A tyrosine on a helix, with acidic and basic side chains nearby, marks the binding site on the target, a MAE-28990/MAE-18760-like HEPN domain-containing protein from Hyphomonadaceae. The binder is a 116-residue nanobody. All structures and changes in binding are computed, not measured.

Target sequence: MPWVSRPPSPETQVEIDNFNTFRGGFLSSFAQIEFTIGRLLARLNDTPPFKGALESVKFRFESRVDAFENFFSTRAELVDLKEEAEYLCSKIRTTYDLRNFLAHGIVRFDVDTGIFTIRRILPAASDPWREIQIEILSEAVNSHLSEMSLFCQRFMYFAREINDEYQLQF

Starting nanobody: QVQLVESGGGLVRTGGSLRLSCAASGSTSRRPVVKWYRQAPGLQREWIATIGRNGNPNYASSVEGRFTGSRENEETVYLYLNNLEPEDTAVYYCEVVSYREMQSYWGQGTQVTVSS

The two are predicted to dock like this:
Amino acid sequence: MPWVSRPPSPETQVEIDNFNTFRGGFLSSFAQIEFTIGRLLARLNDTPPFKGALESVKFRFESRVDAFENFFSTRAELVDLKEEAEYLCSKIRTTYDLRNFLAHGIVRFDVDTGIFTIRRILPAASDPWREIQIEILSEAVNSHLSEMSLFCQRFMYFAREINDEYQLQF
Amino acid sequence: QVQLVESGGGLVRTGGSLRLSCAASGSTSRRPVVKWYRQAPGLQREWIATIGRNGNPNYASSVEGRFTGSRENEETVYLYLNNLEPEDTAVYYCEVVSYREMQSYWGQGTQVTVSS
């Protein structure tokens, strides 16, 4: 439940509920993309002609995105999909910052401005307790959810194309 | 809008052969992945073959070795059905997925009937 600066009116409670729905839907969509990248990498690595292309599972998510994109820039069998893969992976990287705020941040709603503020700790070399934040206007919440949902669908169709081509059974 | 037309079905005797075709018109500009299915009466639709963007085929185990898929051109793929058996009797469908439009398209089907 986002913290609010004063007791919520019925209208404010609708805003809070919409934000909670957005947070849940966004994280669910991102988790689908994250799982699918991991499964595609595993299935490609087990499937000729790509068998053995990866020596190890990448631990960090960003490294898995890089490995996934690299298939489409280096493999002759996939290079015709390179532009779409680059677009999708670029969008995933920019979306990952918001995902980290929604997954790890605390949320405050200011009823007077209609702003959700999300803060989290992101350590830096000079400040191990560094706090960073973002702001989301309450009126933009539904738009953010819709954009994420459409992006997830586009990514899943791309994954389906690879699966259909190589029968990866992901 | 993509439109798909299957053709080449018919009545053949056990051991016979047919060539099915799947022609896609109004496609999204390049060689689509084409998937072949069949459906016998009262059964679920069964995937049987996939013809990839570069013409590379993949087959279900039930038809591997007997059926051969190939790409003629950007719009048309073939499925050669060889050594047909009565259990191959079904309506055969092709599916094309427009991955950029996030839509799936199906043809009307073509009947294959194998007599003993």
């Amino acid at each position: 439940m986002p913290w609010v600066s004063r007791p919520p009116s019925p209208e404010t409670q609708v805003e809070i509920d919409n934000f909670n729905t957005f947070r849940g839907g966004f994280l669910s969509s991102f988790a689908q993309i994250e799982f699918t990248i991991g499964r595609l990498l595993a299935r490609l690595n087990d499937t000729p002609p790509f068998k053995g292309a990866l020596e190890s599972v990448k631990f960090r998510f960003e490294s898995r995105v890089d490995a996934f994109e690299n298939f489409f820039s280096t493999r002759a069998e996939l290079v015709d999909l390179k532009e779409e893969a680059e677009y999708l992976c670029s969008k995933i990287r920019t979306t990952y910052d918001l995902r980290n705020f929604l997954a790890h941040g605390i949320v405050r709603f200011d009823v007077d401005t209609g702003i959700f503020t999300i803060r989290r700790i992101l350590p830096a070399a000079s400040d191990p307790w560094r706090e960073i934040q973002i702001e989301i206007l309450s009126e933009a919440v539904n738009s953010h959810l819709s954009e994420m949902s459409l992006f997830c669908q586009r990514f899943m169709y791309f994954a389906r194309e690879i699966n259909d081509e190589y029968q990866l059974q992901f | 809008q993509v439109q798909l037309v299957e053709s080449g079905g018919g009545l053949v005797r056990t051991g016979g052969s047919l060539r099915l075709s799947c022609a896609a018109s109004g496609s999204t500009s390049r060689r689509p992945v084409v998937k072949w299915y069949r459906q016998a009466p009262g059964l679920q639709r069964e995937w049987i073959a996939t013809i990839g963007r570069n013409g590379n085929p993949n087959y279900a185990s039930s038809v591997e070795g007997r059926f051969t898929g190939s790409r003629e051109n950007e719009e048309t793929v073939y499925l050669y059905l060889n050594n047909l058996e009565p259990e191959d009797t079904a309506v055969y469908y092709c599916e094309v997925v427009s991955y950029r439009e996030m839509q799936s398209y199906w043809g009307q089907g073509t009947q294959v009937t194998v007599s003993s």

Numbering runs sequentially along each chain and follows no antibody scheme. The target's tyrosine, Y157, initially meets V97, Y99 and M102 of the binder's CDR3 loop. Salt bridges join binder E95 to target R160, binder K35 to target D164, and binder R53 to target D80 and E165. All mutations are in the binder.

The first variant, R100A, removes a CDR3 arginine that lies near the like-charged target R154. It is expected to leave affinity about intact and is not kept. The alanine has no stable partner, and any relief of repulsion appears too small to matter.

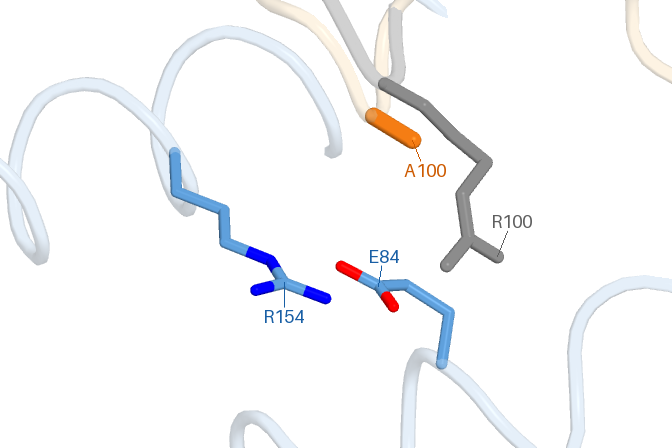
R100A beside target E84 and R154, with the old side chain in gray, the new one in orange and target residues in blue. Throughout, dashed lines are the polar contacts of just the one model drawn; the text follows the consensus of the predictions, so the two can differ.

T50W replaces a CDR2 threonine that hydrogen bonds to target Q167. Predicted binding goes down, and T50 stays. The variant cannot be placed reliably on the target, possibly because the indole is too bulky here.

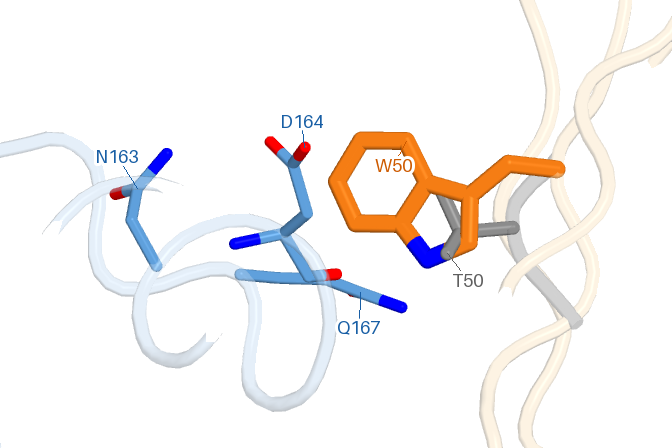
T50W with target N163, D164 and Q167.

R30N changes a CDR1 arginine that has no lasting contact with the target. Computed affinity turns out higher, making this the best design so far. The asparagine makes no lasting contact either, so the contacts do not explain the gain.

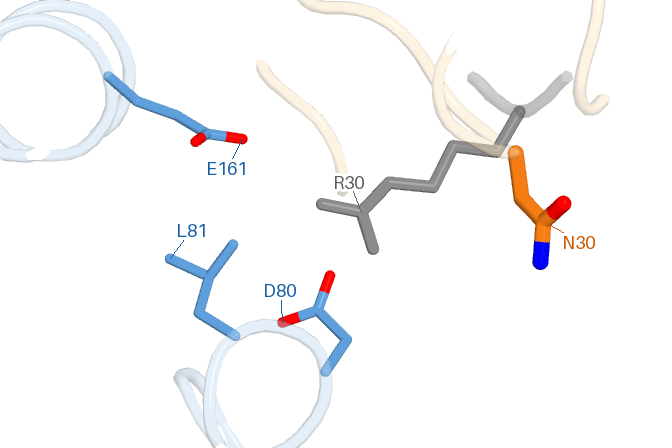
R30N with target D80, L81 and E161.

On that background, R31P is paired with R100N. R31, in CDR1, has no steady partner, while R100 now forms salt bridges with target E84 and E161. Our model estimates that the pair diminishes binding, and both are dropped. P31 remains unengaged, N100 only grazes E84, and binder Y99 loses its hydrogen bond to target D164. Lost charge pairing or a proline-constrained CDR1 could be responsible.

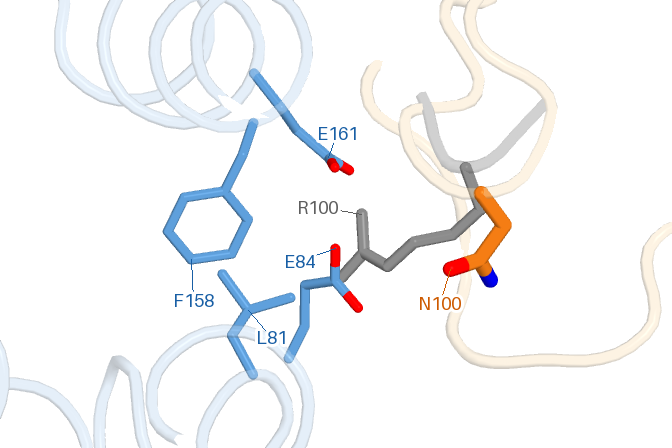
R100N with target L81, E84, F158 and E161.

E95D shortens the CDR3 glutamate that pairs with target R160. It is expected to lower affinity, so E95 is retained. The aspartate has the same charge but holds no stable contact, which suggests that the salt bridge needs the reach of glutamate's extra methylene.

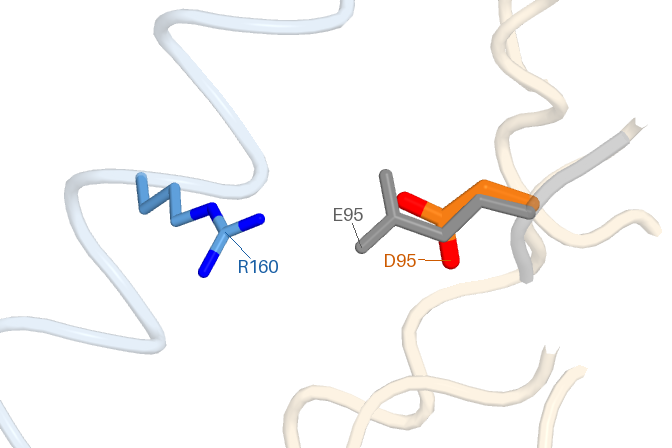
E95D with target R160.

M102A trims a CDR3 methionine lying against target Q153, R154 and Y157. Modelled binding goes up, and the mutation joins R30N in the best design so far. The alanine rests on Q153. Binder V33 gains packing and a backbone hydrogen bond with target E161, while binder Y99 gives up target R160 and D164 and picks up L81. A smaller side chain may let the loops settle differently against the helices.

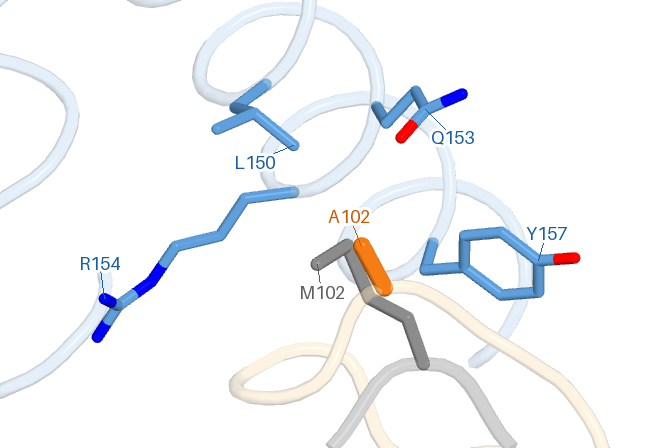
M102A with target L150, Q153, R154 and Y157.

V97I and Y99F come together in CDR3. V97 touches target Y157 and R160, and Y99 sits among target L81, E84, Y157, F158 and E161. Predicted affinity turns out higher, and both are carried forward. F99 keeps the tyrosine's neighbors, while I97 extends to E161 as well. Fuller packing is a plausible cause, although this variant alone cannot divide the credit.

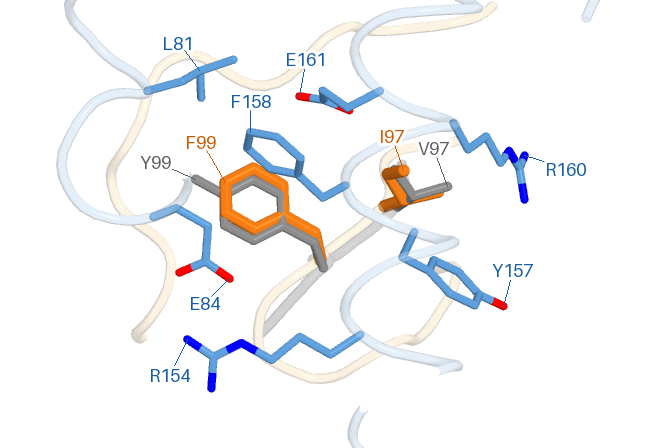
V97I and Y99F with target L81, E84, Y157, F158, R160 and E161.

V33R is combined with R100A. V33, in CDR1, contacts target E161 and E165, and R100 pairs with target E84 while leaning on R154. Our model estimates essentially no change in binding, and neither is adopted. In a shifted pose, R33 forms salt bridges with target D80, E161 and E165, but A100 cannot pair with E84, and binder R53 lets go of target E77, D80 and L81. The gains and losses may cancel.

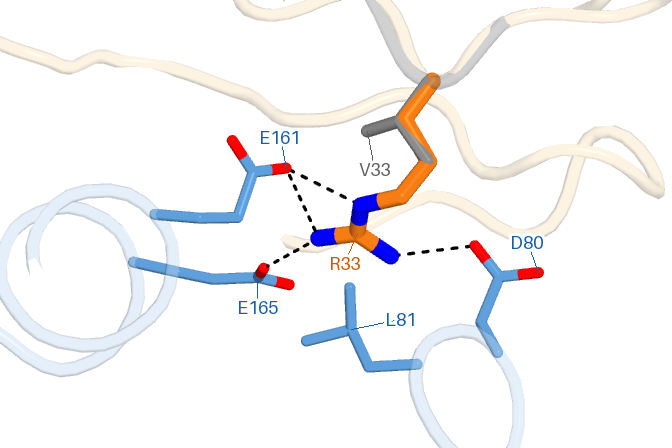
V33R with target D80, L81, E161 and E165, the old binder laid onto the new pose.

N54R lengthens a CDR2 residue that only brushes target E77 and E165. Affinity is expected to remain much the same, and N54 stays. The arginine lies against E77 without forming a salt bridge, which may be why its charge adds little.

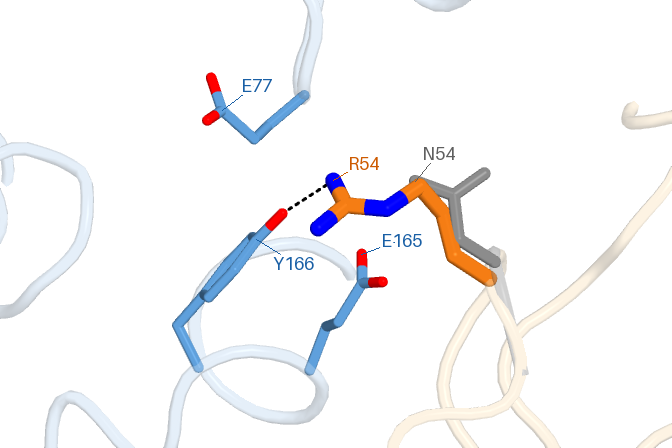
N54R with target E77, E165 and Y166.

T50Y enlarges a residue now in marginal contact with target D164 and Q167, while I97G removes the side chain resting on target Y157, R160 and E161. Predicted binding goes down sharply, and the pair is discarded. Y50 packs against D164 and Q167 and hydrogen bonds to the D164 backbone, but G97 scarcely reaches the helix, and binder R53 loses its salt bridge to target E165. Lost packing at 97 and added bulk at 50 may both contribute.

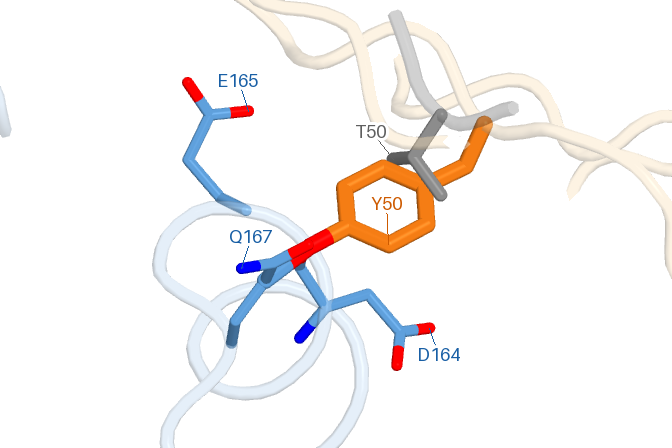
T50Y with target D164, E165 and Q167.

E95Y replaces the partner of target R160, and A102L enlarges the alanine now touching target Q153 and Y157. Computed affinity turns out far lower, so neither is kept. Y95 offers R160 a hydrogen bond in place of a salt bridge, L102 meets target R154 and Y157, and binder V33 loses its backbone bond to target E161. The result fits a preference for glutamate at 95 and a small residue at 102, without isolating either.

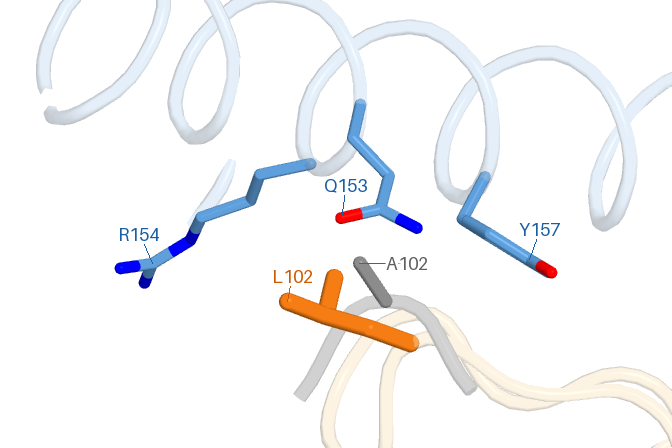
A102L with target Q153, R154 and Y157.

N58D puts an acid where a CDR2 asparagine rests on target Q167, and E95I removes the acid paired with target R160. Our model estimates that the combination greatly diminishes binding, and it is set aside. No dependable pose emerges. Isoleucine cannot form the salt bridge, and target D164 and E165 might repel D58, but both explanations are conjecture.

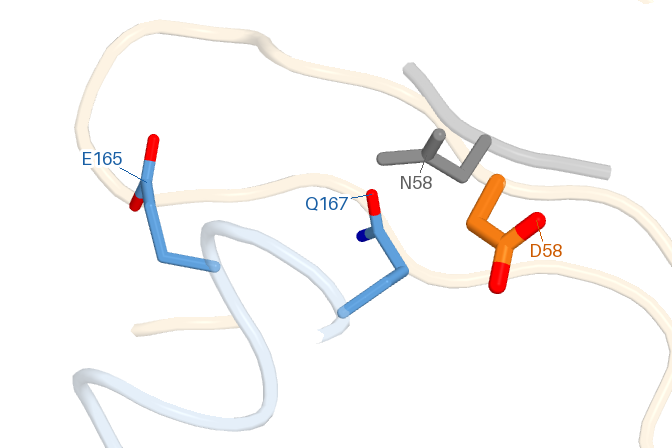
N58D with target E165 and Q167.

V33I alters the valine on target E161 and E165, and T50R the threonine that skims target D164 and Q167. Together they are expected to lower affinity substantially and are not retained. R50 forms salt bridges with target D80 and E165, but the pose shifts, I33 lacks the backbone bond to E161, and binder R53 loses its bond to target E77. The new charge pairs may draw the binder out of a better fit.

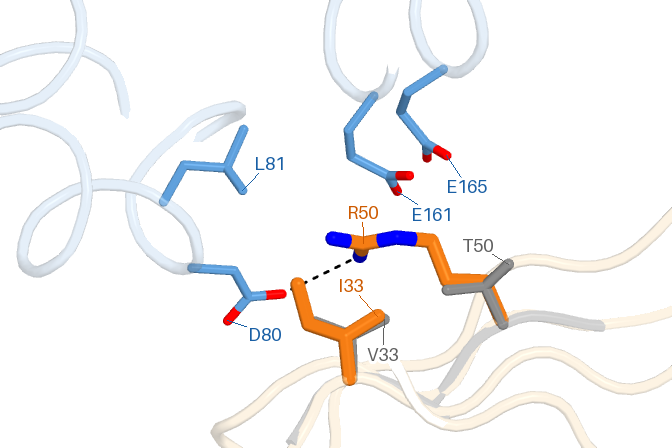
T50R and V33I with target D80, L81, E161 and E165, the old binder laid onto the new pose.

R53N replaces the CDR2 arginine that pairs with target D80 and E165, lies on L81 and hydrogen bonds to the E77 backbone. Modelled binding falls steeply, and R53 stays. The binder adopts a different pose, with N53 at target D97 and F101. The long, positive side chain therefore appears to anchor the binder at the acidic patch.

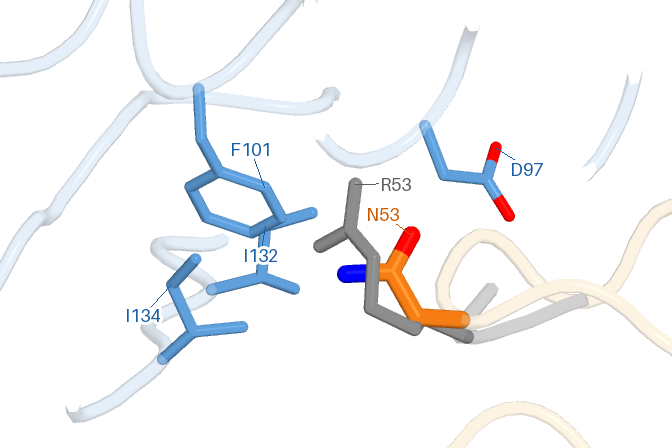
R53N with target D97, F101, I132 and I134, the old binder laid onto the new pose.

F99Y restores the hydroxyl to the ring among target L81, E84, Y157, F158 and E161. Predicted affinity turns out about unchanged, and F99 remains. Both rings have the same neighbors, so the hydroxyl seems dispensable, and the earlier gain from V97I with Y99F probably comes from the isoleucine.

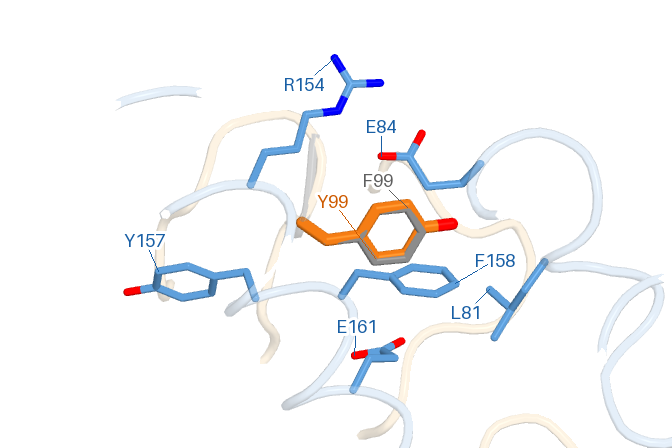
F99Y with target L81, E84, Y157, F158 and E161.

Q103R changes a CDR3 glutamine in glancing contact with target Y157. Our model estimates no appreciable change in binding, and the mutation is not adopted. The arginine's contact is just as faint, suggesting a peripheral position.

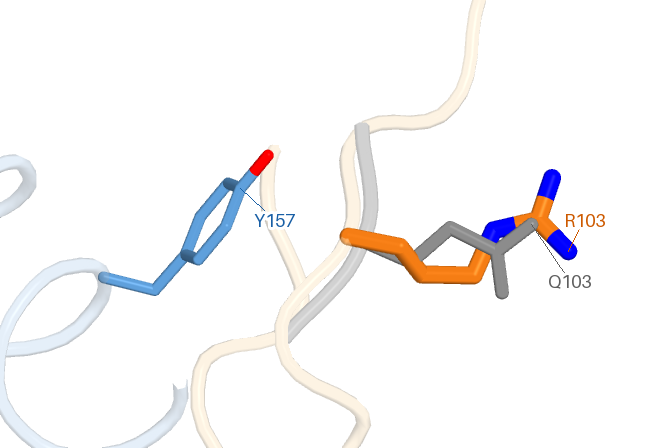
Q103R with target Y157.

R53I puts a branched hydrophobic residue in place of the arginine spanning target E77, D80, L81 and E165. It is expected to lower affinity and is dropped. The binder again moves, bringing I53 against target D97 and F101. Nonpolar bulk apparently cannot replace the salt bridges at the original site.

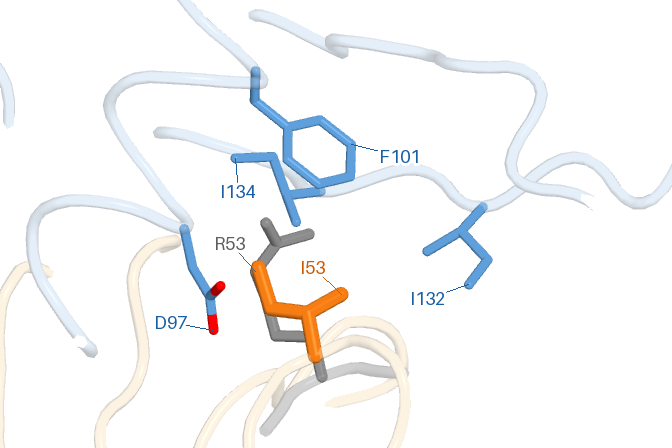
R53I with target D97, F101, I132 and I134, the old binder laid onto the new pose.

I97W enlarges the isoleucine seated on target Y157, R160 and E161. Predicted binding goes down by a wide margin, and I97 is kept. The variant has no reliable placement, so its contacts are unknown, but the space against the helix is probably too small for an indole.

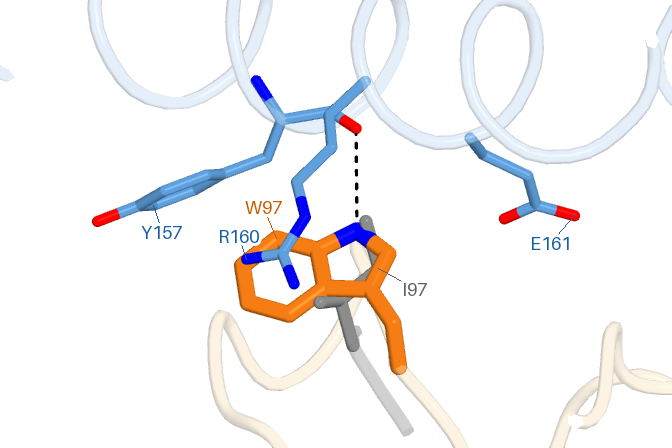
I97W with target Y157, R160 and E161.

The best design overall carries R30N, V97I, Y99F and M102A. It is predicted to bind far better than the starting nanobody, and its interface is modelled with confidence.

Final nanobody: QVQLVESGGGLVRTGGSLRLSCAASGSTSNRPVVKWYRQAPGLQREWIATIGRNGNPNYASSVEGRFTGSRENEETVYLYLNNLEPEDTAVYYCEVISFREAQSYWGQGTQVTVSS

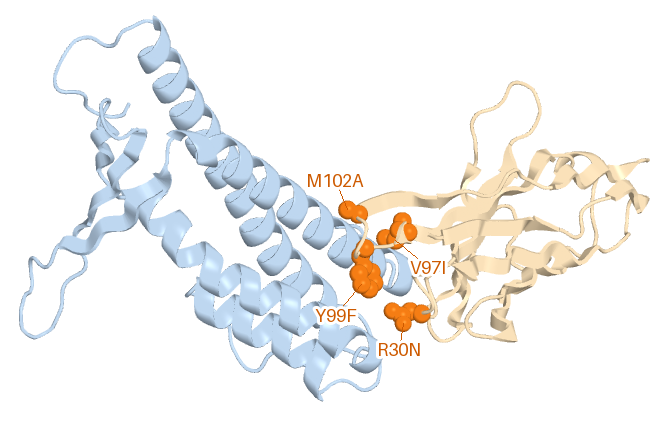
The final complex, with the target in pale blue, the binder in pale orange and the side chains that differ from the start as orange spheres.

Against this target, the predictions favor a closely fitted CDR3 on Y157, flanked by salt bridges. The binder does best with arginine at 53 for target D80 and E165, and with glutamate at 95, long enough to reach target R160. Position 97 suits a medium aliphatic residue, with isoleucine the best of those tried. Position 99 takes either phenylalanine or tyrosine against target L81, Y157 and F158, and position 102 favors a side chain as small as alanine. Asparagine at 30 is preferred to arginine for no reason visible in the contacts. Binder R31, V33, K35, N58 and R100 meet target D80, E161, D164, Q167 and E84, respectively, although no variant isolates the value of those contacts.

The predictions disfavor replacing R53, shortening E95, or placing tryptophan at 50 or 97. Paired mutations also caution, less directly, against an uncharged residue at 95, glycine at 97 and other large residues at 50. Extra arginines bring no predicted gain despite the site's many acids, and new salt bridges appear to offer little when they disturb the contacts of R53.